The target is the flagellar protein FlbT from Breoghania, or possibly one domain of it: MTKSINLVLKAGERLFINGAVLRFNRKTTVELMSDAVFLLEGHVIQPHETTTPLRQIYFALQTMLMDPNTVGPARGLAASLIEAAQRTFSNLEILNGLDQVGLLLETGRYFDAMKIIRGLYATEEAIMANKSETASIRAA

The starting design is an 83-residue minibinder: MTKEEVLEKIKELKKDYKVSLKKLFKTKKNTFYEILFEDKNGRKVELFFVKKKGKAINLNWDVPPEFTDEIIEKIAELLEEED

In silico complex, binder last:
């Protein structure tokens, strides 16, 4: 049996679903009765939050999902960012995830690629925190 | 400034490179730029920026060391002035 999920949206928050954009003028709870591909505005990252390789890729994929008219040129950007990240990381989990993201990008499955990236954030954060600590100690 | 004027100022920052500047695309809120640098040996560096509300941010993580944070910030400032 397919289970439903409840989404809680803030007043004025946007929901991006299948290329449509919905806005609710008050706090609203929505029950999704079946599987759907969606993005809540609360899960949208801003340009200033693109502080790691994975978040940069996420931002490019997010742009394609939120504005399908940009898919052509934005795909090129995403591919370049993926290649750069593949040169940056040696962690096998991240590299395997980036391979999957690349394949999903090729087949237009941008939301699925974003899900993989979100699953890698904790691993990336741990790696970046170790590098940041080392750099800070040296600068002092 | 025009795109051409911004490009000329970027060339001044990296005189030993051929430089091209391209507006990749626009959304309602963002303008995306690609800047291609090619040295005399044919080595290419691609920089990507996003501009939102007049503020430009670099989207590259792994750039060659000759593209210092200072250079990247100056390029961002020039893109902020592009019309």
């Amino acid at each position: 049996m397919t289970k439903s999920i409840n989404l809680v949206l803030k007043a004025g928050e946007r929901l991006f679903i299948n290329g449509a954009v919905l806005r609710f003028n008050r706090k609203t709870t929505v029950e999704l009765m079946s599987d759907a591909v969606f993005l809540l505005e609360g899960h949208v990252i801003q340009p200033h939050e693109t502080t790691t390789p994975l978040r940069q890729i996420y931002f490019a994929l997010q742009t394609m999902l939120m504005d399908p008219n940009t898919v052509g040129p934005a795909r090129g950007l995403a591919a370049s960012l993926i290649e750069a990240a593949q040169r940056t990381f040696s962690n096998l989990e991240i590299l395997n995830g980036l391979d999957q993201v690349g394949l999903l990008l090729e087949t237009g499955r941008y939301f699925d690629a974003m899900k993989i990236i979100r699953g890698l954030y904790a691993t990336e954060e741990a790696i970046m925190a170790n590098k940041s600590e080392t750099a800070s100690i040296r600068a002092a | 400034m025009t795109k051409e004027e911004v490009l000329e100022k970027i060339k001044e920052l990296k005189k030993d490179y051929k430089v091209s500047l391209k507006k990749l695309f626009k959304t309602k809120k963002n303008t995306f730029y690609e800047i291609l640098f090619e040295d005399k040996n044919g080595r290419k560096v691609e920089l990507f920026f996003v501009k939102k509300k007049g503020k430009a941010i670099n989207l590259n993580w792994d750039v060659p060391p000759e593209f210092t944070d200072e250079i990247i910030e100056k390029i961002a400032e020039l893109l902020e002035e592009e019309d």

The site is a largely helical surface of FlbT. The binder's strands lay F25, F32, F48 and V50 against a mostly nonpolar stretch that includes target P47, F59, T63, P73, A74 and L77. A binder loop carries L59 to target T50 and Q56, and W61 to target T52, P53, T88 and M128.

All structures and outcomes here are computed, and none has been confirmed by experiment. Each design is built on the best one so far, the incumbent, and compared with it. Replacements always refer to the binder.

The first design is F48->L/L59->D. F48, on the third strand, packs against target L77 and S80, while L59 touches target T50 and makes a backbone hydrogen bond to Q56. Here the pair lowers predicted binding, and the starting design remains the incumbent. No reliable pose emerges. A smaller side chain at 48 and a charge at 59 could each weaken the packing.

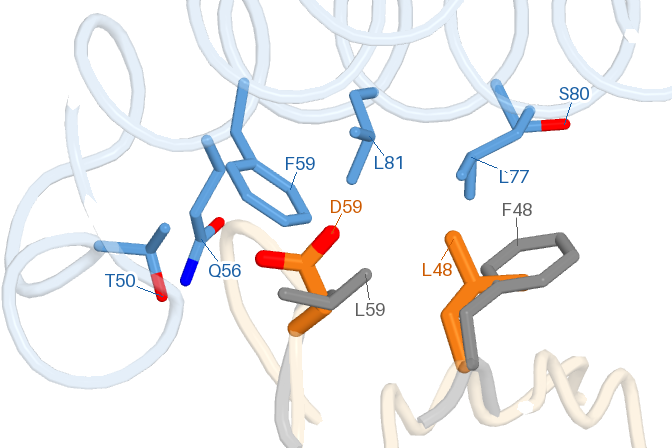
F48->L/L59->D laid onto the earlier pose, with old side chains in gray, new ones in orange and target residues, including T50, Q56, L77 and S80, in blue. Here and below, any dashes link polar atoms that lie close in one sampled model; the text follows the consensus of the predictions, so the two can differ.

F48->L is next made alone, replacing the ring that lies on target L77 and S80. Relative to the incumbent, it makes a poorer predicted binder and is dropped. The placement is again uncertain. This replacement is enough to do harm without L59->D, perhaps because leucine cannot cover the helix surface as a broad, flat ring does.

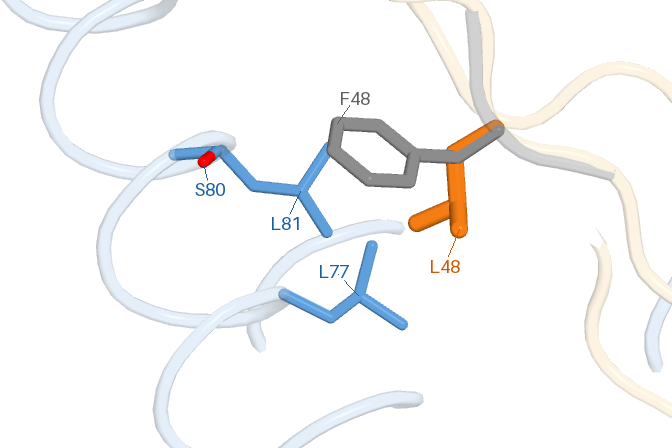
F48->L laid onto the earlier pose, beside target L77, S80 and L81.

E46->K reverses the charge of a third-strand residue that only grazes target S80. Modeling suggests that the binder gains a great deal of affinity, and this becomes the incumbent. K46 has no persistent contact with the target, so direct contacts do not explain the gain. Removing an acid from the rim of the interface may improve the electrostatics or help the binder settle into place.

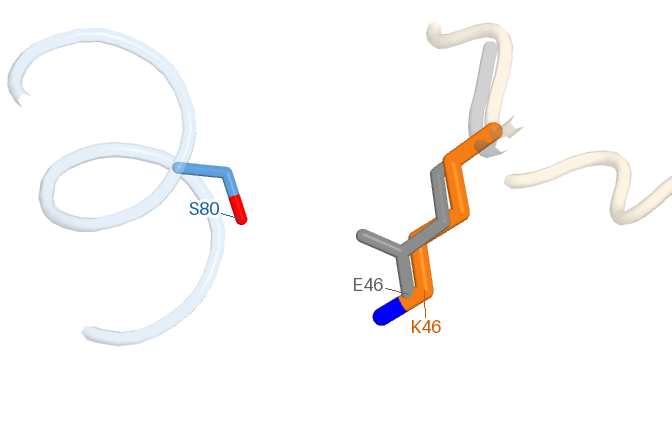
E46->K with target S80.

F25->W enlarges a first-strand ring that, in the incumbent, rests on target T63, T70, P73, A74 and L77. Here the replacement sharply lowers predicted binding and is discarded. The binder has no dependable pose. Phenylalanine probably fits closely among these small and nonpolar side chains, leaving little room for a second ring.

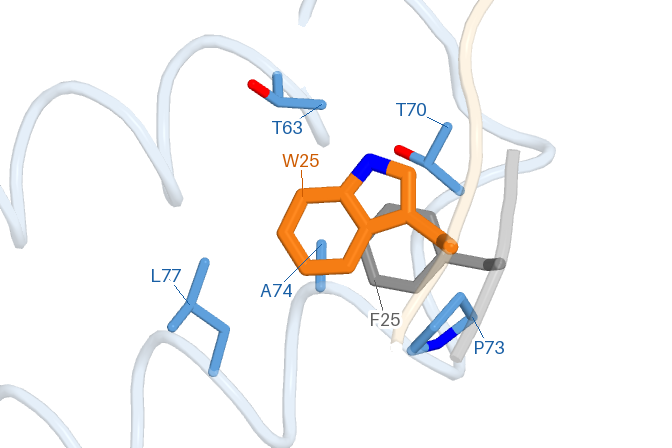
F25->W among target T63, T70, P73, A74 and L77.

K52->Q replaces a third-strand lysine that hydrogen-bonds to target Q46 and packs against P47. Against the incumbent, this makes a better predicted binder, and it is carried forward. Q52 keeps the P47 contact but loses the hydrogen bond, which therefore seems dispensable. A neutral side chain may suit this spot better, though no new contact accounts for the gain.

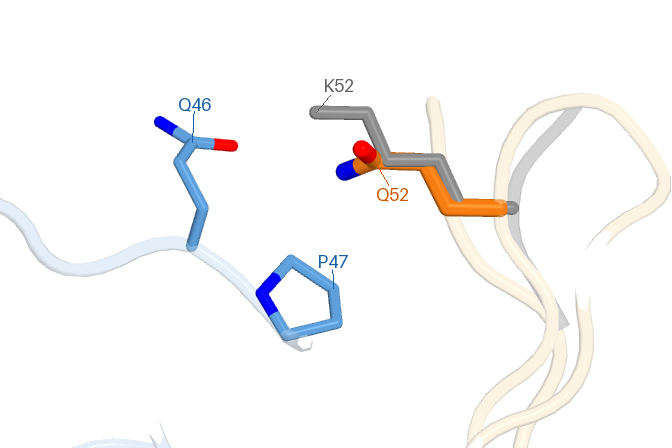
K52->Q beside target Q46 and P47.

F25->L/I57->S/D69->A alters three separate places. F25 sits on the target patch from T63 to L77, I57 on the fourth strand touches target P47, and D69 in the second helix has no lasting target contact. Modeling suggests a large loss of affinity, and the incumbent stays. The complex cannot be placed with confidence. Shrinking two hydrophobic contact residues is a plausible cause, but the three effects cannot be separated.

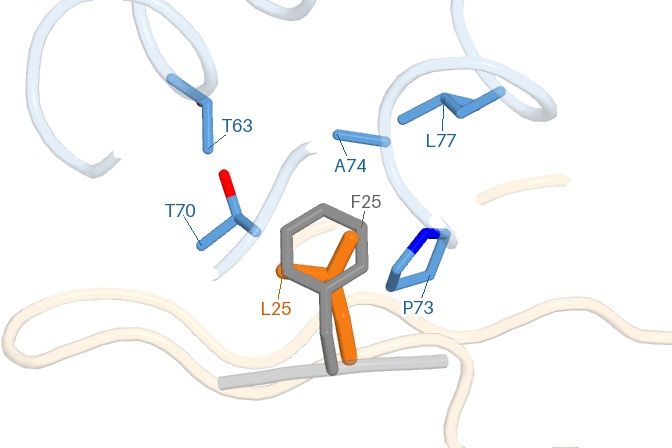
F25->L with target T63, T70, P73, A74 and L77.

F25->D puts an acid in place of the ring that covers target P73, A74, L77 and the two nearby threonines. Here predicted binding falls steeply, and F25 is retained. No convincing pose is found. Aspartate offers little nonpolar surface and is costly to bury without a partner. Together with the tryptophan result, this suggests that the patch selects for both size and hydrophobicity.

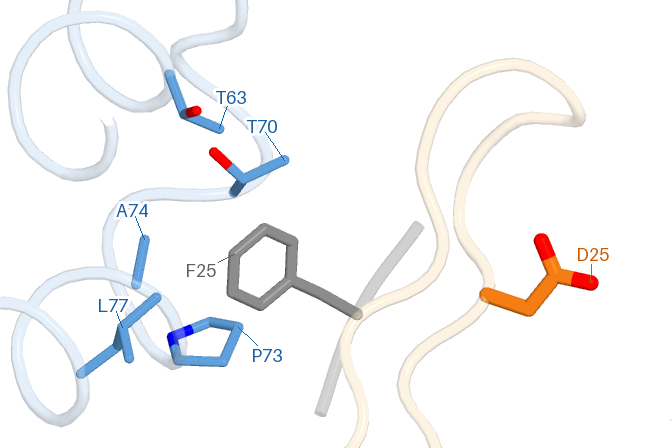
F25->D laid onto the earlier pose, with target T63, T70, P73, A74 and L77.

L59->T changes the loop leucine that touches target T50 and bonds through its backbone to Q56. Relative to the incumbent, the result is a much poorer predicted binder and is set aside. T59 packs on target P47 and T50, and its backbone now bonds to T50. Binder T27 picks up target T70, but F48 loses S80, Q52 loses P47 and N60 loses its backbone bond to Q56. The small, polar side chain seems to let the loop shift, disturbing contacts well beyond itself.

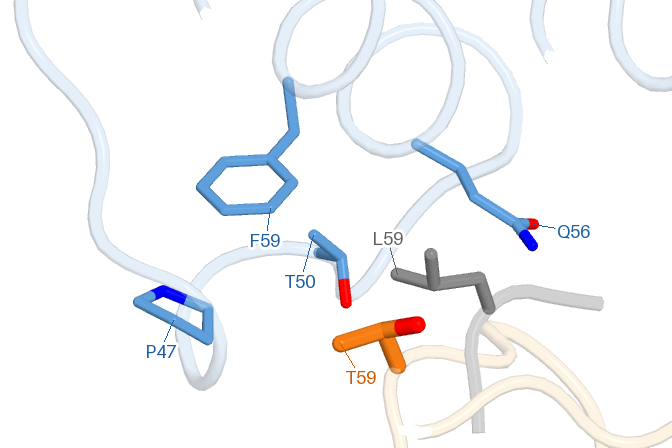
L59->T near target P47, T50, Q56 and F59.

F32->M/F48->M/N60->I replaces two rings and a loop residue. F32, on the second strand, packs against target F59, T63 and L77, F48 lies on L77 and S80, and the N60 backbone bonds to Q56. Modeling suggests that the binder loses much of its affinity, so none of these is kept. There is no trustworthy pose. Flexible methionines may be poor substitutes for two rigid rings around target L77, although N60->I could also contribute.

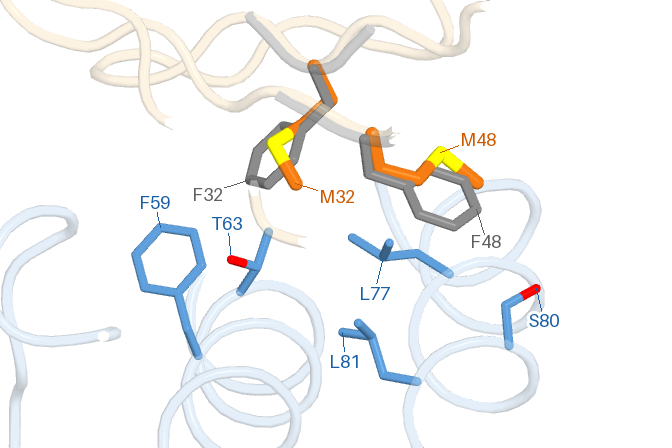
F32->M and F48->M with target F59, T63, L77, S80 and L81.

Q52->V/L59->F increases hydrophobic character where Q52 meets target P47 and bulk where L59 meets target T50 and Q56. Here the pair lowers predicted binding, leaving the incumbent in place. V52 still touches P47, and the new ring reaches target T50, Q56, F59 and L81. Binder W61 gains packing and a hydrogen bond with Q56, and D62 forms a salt bridge with target R87. However, binder V50 leaves P47, and both N60 and W61 lose their backbone bonds to Q56. The ring may gain its contacts by pushing the loop out of position, though the valine's share is unknown.

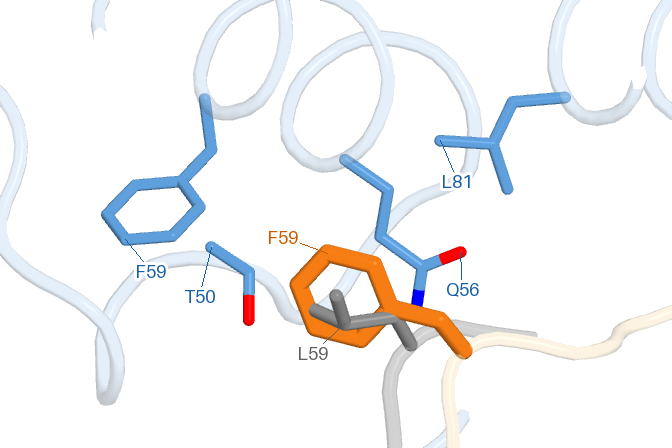
L59->F among target T50, Q56, F59 and L81.

N60->K adds a positive charge at the loop residue whose backbone bonds to target Q56. Compared with the incumbent, it gives a roughly equivalent predicted binder and is not adopted. K60 lies near the like charge of target R87, while binder D62 gains a salt bridge to that arginine and packs against A84. The repulsion and attraction may about cancel.

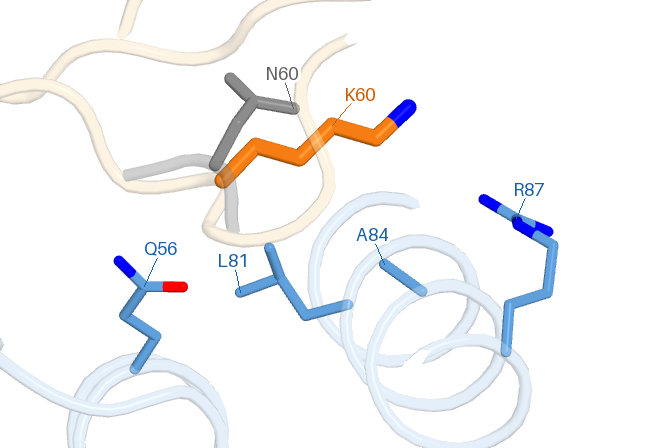
N60->K near target Q56, L81, A84 and R87.

F25->W is tried again, now with Q52 present, at the ring contacting target T63, T70, P73, A74 and L77. Modeling suggests a large drop in affinity, and the incumbent stands. As before, the pose is unresolved, consistent with a patch too tight for tryptophan in either background.

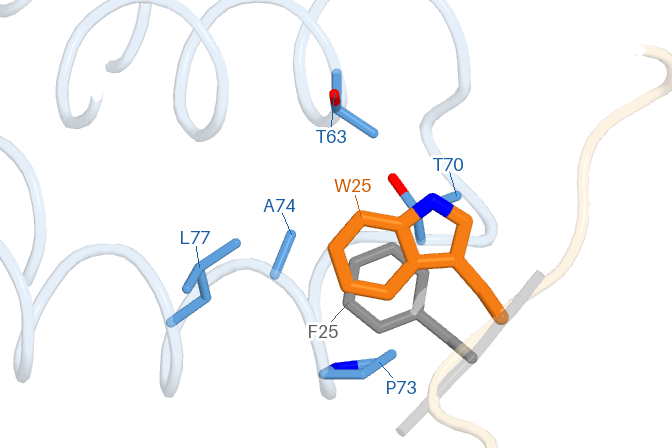
F25->W in the Q52 background, with target T63, T70, P73, A74 and L77.

K26->R exchanges one basic residue for another on the first strand, where the lysine just brushes target T70. Here predicted binding holds about steady, and K26 stays. The arginine makes only glancing contact with target D67 and T70. With the charge unchanged and the side chain peripheral, there is probably little to gain or lose.

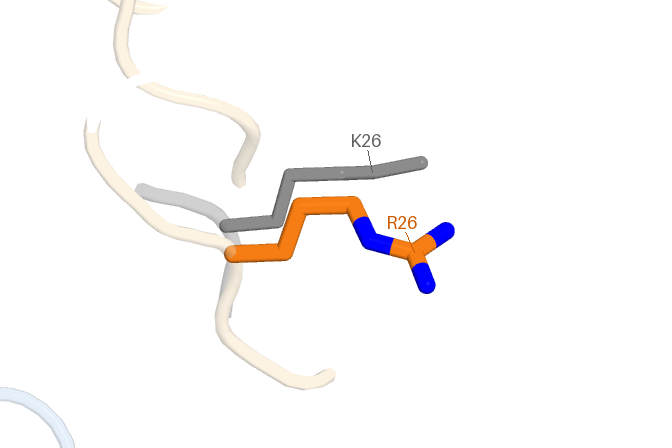
K26->R, with no target residue close enough to be drawn.

R43->K/I57->T pairs a conservative change at a third-strand residue that has no steady target contact with a polar replacement for the isoleucine on target P47. Relative to the incumbent, this makes a better predicted binder, and both replacements are carried forward. K43 makes no regular contact either, and T57 keeps P47, perhaps because threonine preserves the branched shape that suits a strand. Binder F25 loses target L77, and L59 loses its backbone bond to Q56. The contacts do not explain the improvement, and neither replacement can be credited alone.

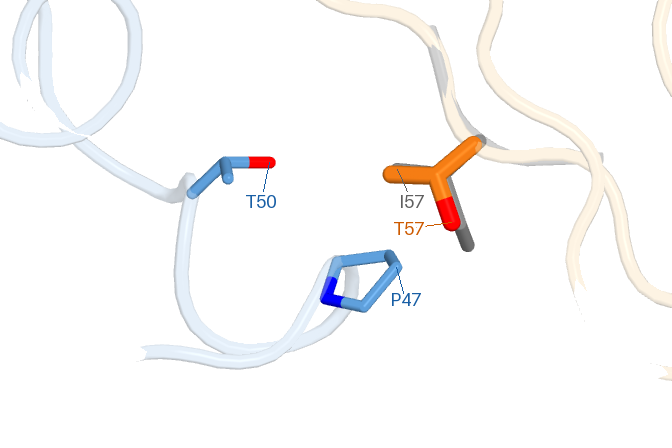
I57->T beside target P47 and T50.

L47->Q makes a third-strand leucine polar, at a position with no consistent target contact. Modeling suggests that the binder loses affinity, so the incumbent is unchanged. Q47 does not engage the target, yet the F25 contact with target L77 and the L59 backbone bond to Q56 both return. The cost is not evident at the interface and may lie in the binder's own packing.

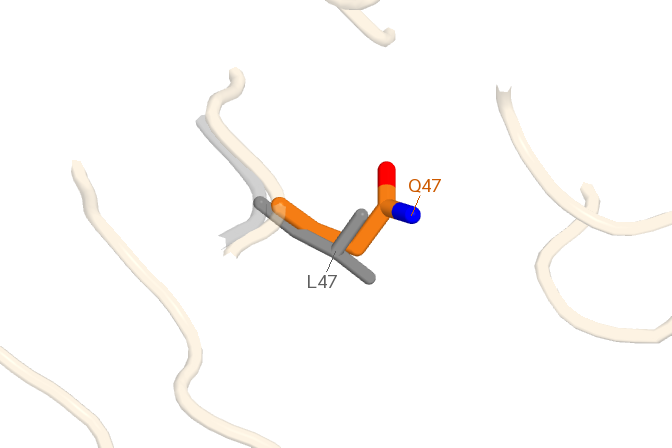
L47->Q, with no target residue near enough to be shown.

L47->Q/N58->H/L59->I combines that replacement with two at the end of the fourth strand and the adjoining loop. L47 has no steady target contact, N58 skims target T50 and Q56, and L59 packs on T50. Here the combination raises predicted binding and becomes the incumbent. Q47 still makes no steady contact, H58 skims the same two residues, and I59 lightly touches target T50, Q56, L77 and L81. Binder D62 gains packing on target A84. Since L47->Q alone is unfavorable, the benefit presumably involves H58, I59 or both, perhaps through a better-seated loop.

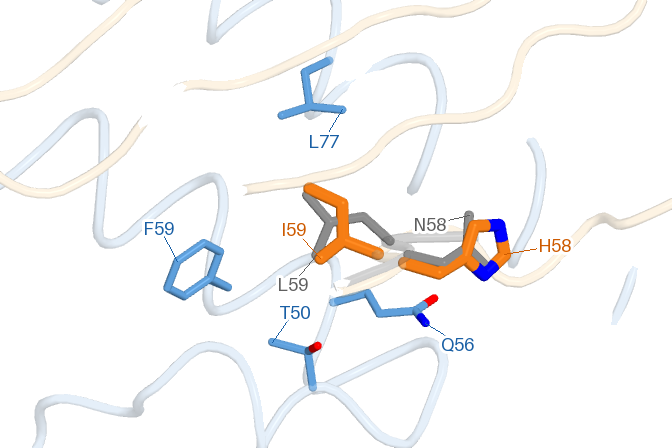
N58->H and L59->I near target T50, Q56, F59 and L77.

Q52->T/W61->F/D62->E shortens two side chains and lengthens a third. Q52 packs on target P47, and W61 covers target T52, P53, Q56, T88 and M128 while its backbone bonds to Q56. D62 touches target A84 and pairs with R87. Against the incumbent, this is a poorer predicted binder and is not kept. The new threonine hardly reaches P47, and F61 keeps only P53, T88 and the backbone bond. E62 preserves both of the aspartate's interactions, so reduced packing at 61 and 52 is the likelier cause.

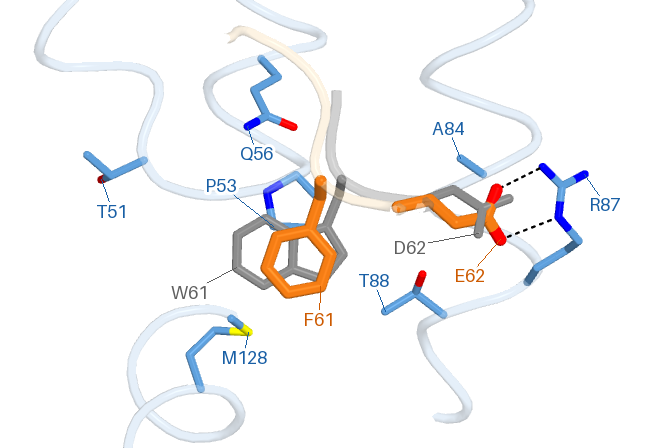
W61->F and D62->E with target P53, Q56, A84, R87, T88 and M128.

N60->Y/D62->N adds a ring where N60 grazes target Q56 and L81, and neutralizes the aspartate that contacts target A84 and R87. Modeling suggests a large loss of affinity, and the incumbent is retained. Y60 packs on target L81 and A84, and I59 settles against T50 and L77. However, N62 has no steady contact, and binder T27 loses target D67. Losing the salt bridge probably matters, though the tyrosine may also displace the loop.

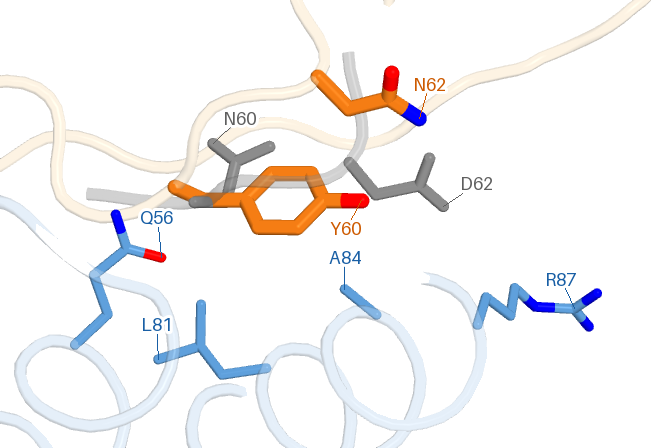
N60->Y and D62->N near target Q56, L81, A84 and R87.

The best design overall carries R43->K/E46->K/L47->Q/K52->Q/I57->T/N58->H/L59->I. It is predicted to bind far better than the start, and its modeled interface is confident.

Its sequence is: MTKEEVLEKIKELKKDYKVSLKKLFKTKKNTFYEILFEDKNGKKVKQFFVKQKGKATHINWDVPPEFTDEIIEKIAELLEEED

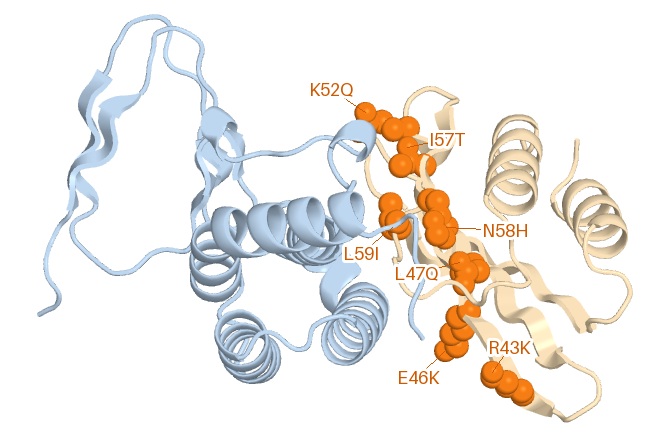
The final complex, with the target in pale blue, the binder in pale orange and side chains that differ from the start as orange spheres.

Against FlbT, the predictions favor an aromatic core of binder F25, F32 and F48 around target L77, with V50 on target P47 and F59. Position 25 appears to need phenylalanine, since both tryptophan and aspartate are very costly. F48 is preferred to leucine, while support for F32 comes from its contacts and one combined design. Beside target P47, the neutral polar Q52 and T57 are suitable. At the rim, lysine at 46 is strongly favored over glutamate.

In the binder loop, the predictions favor a medium-sized aliphatic residue at 59, tryptophan at 61 to span target P53, T88 and M128, and an acid at 62 facing target R87, although the evidence at 61 and 62 comes from combined replacements. They argue against shrinking the core rings, putting a small polar residue at 59 or removing the charge at 62. Designs with new rings at 59 or 60 also fare worse despite their added contacts, so the favored course is to keep the existing packing and adjust the residues around it.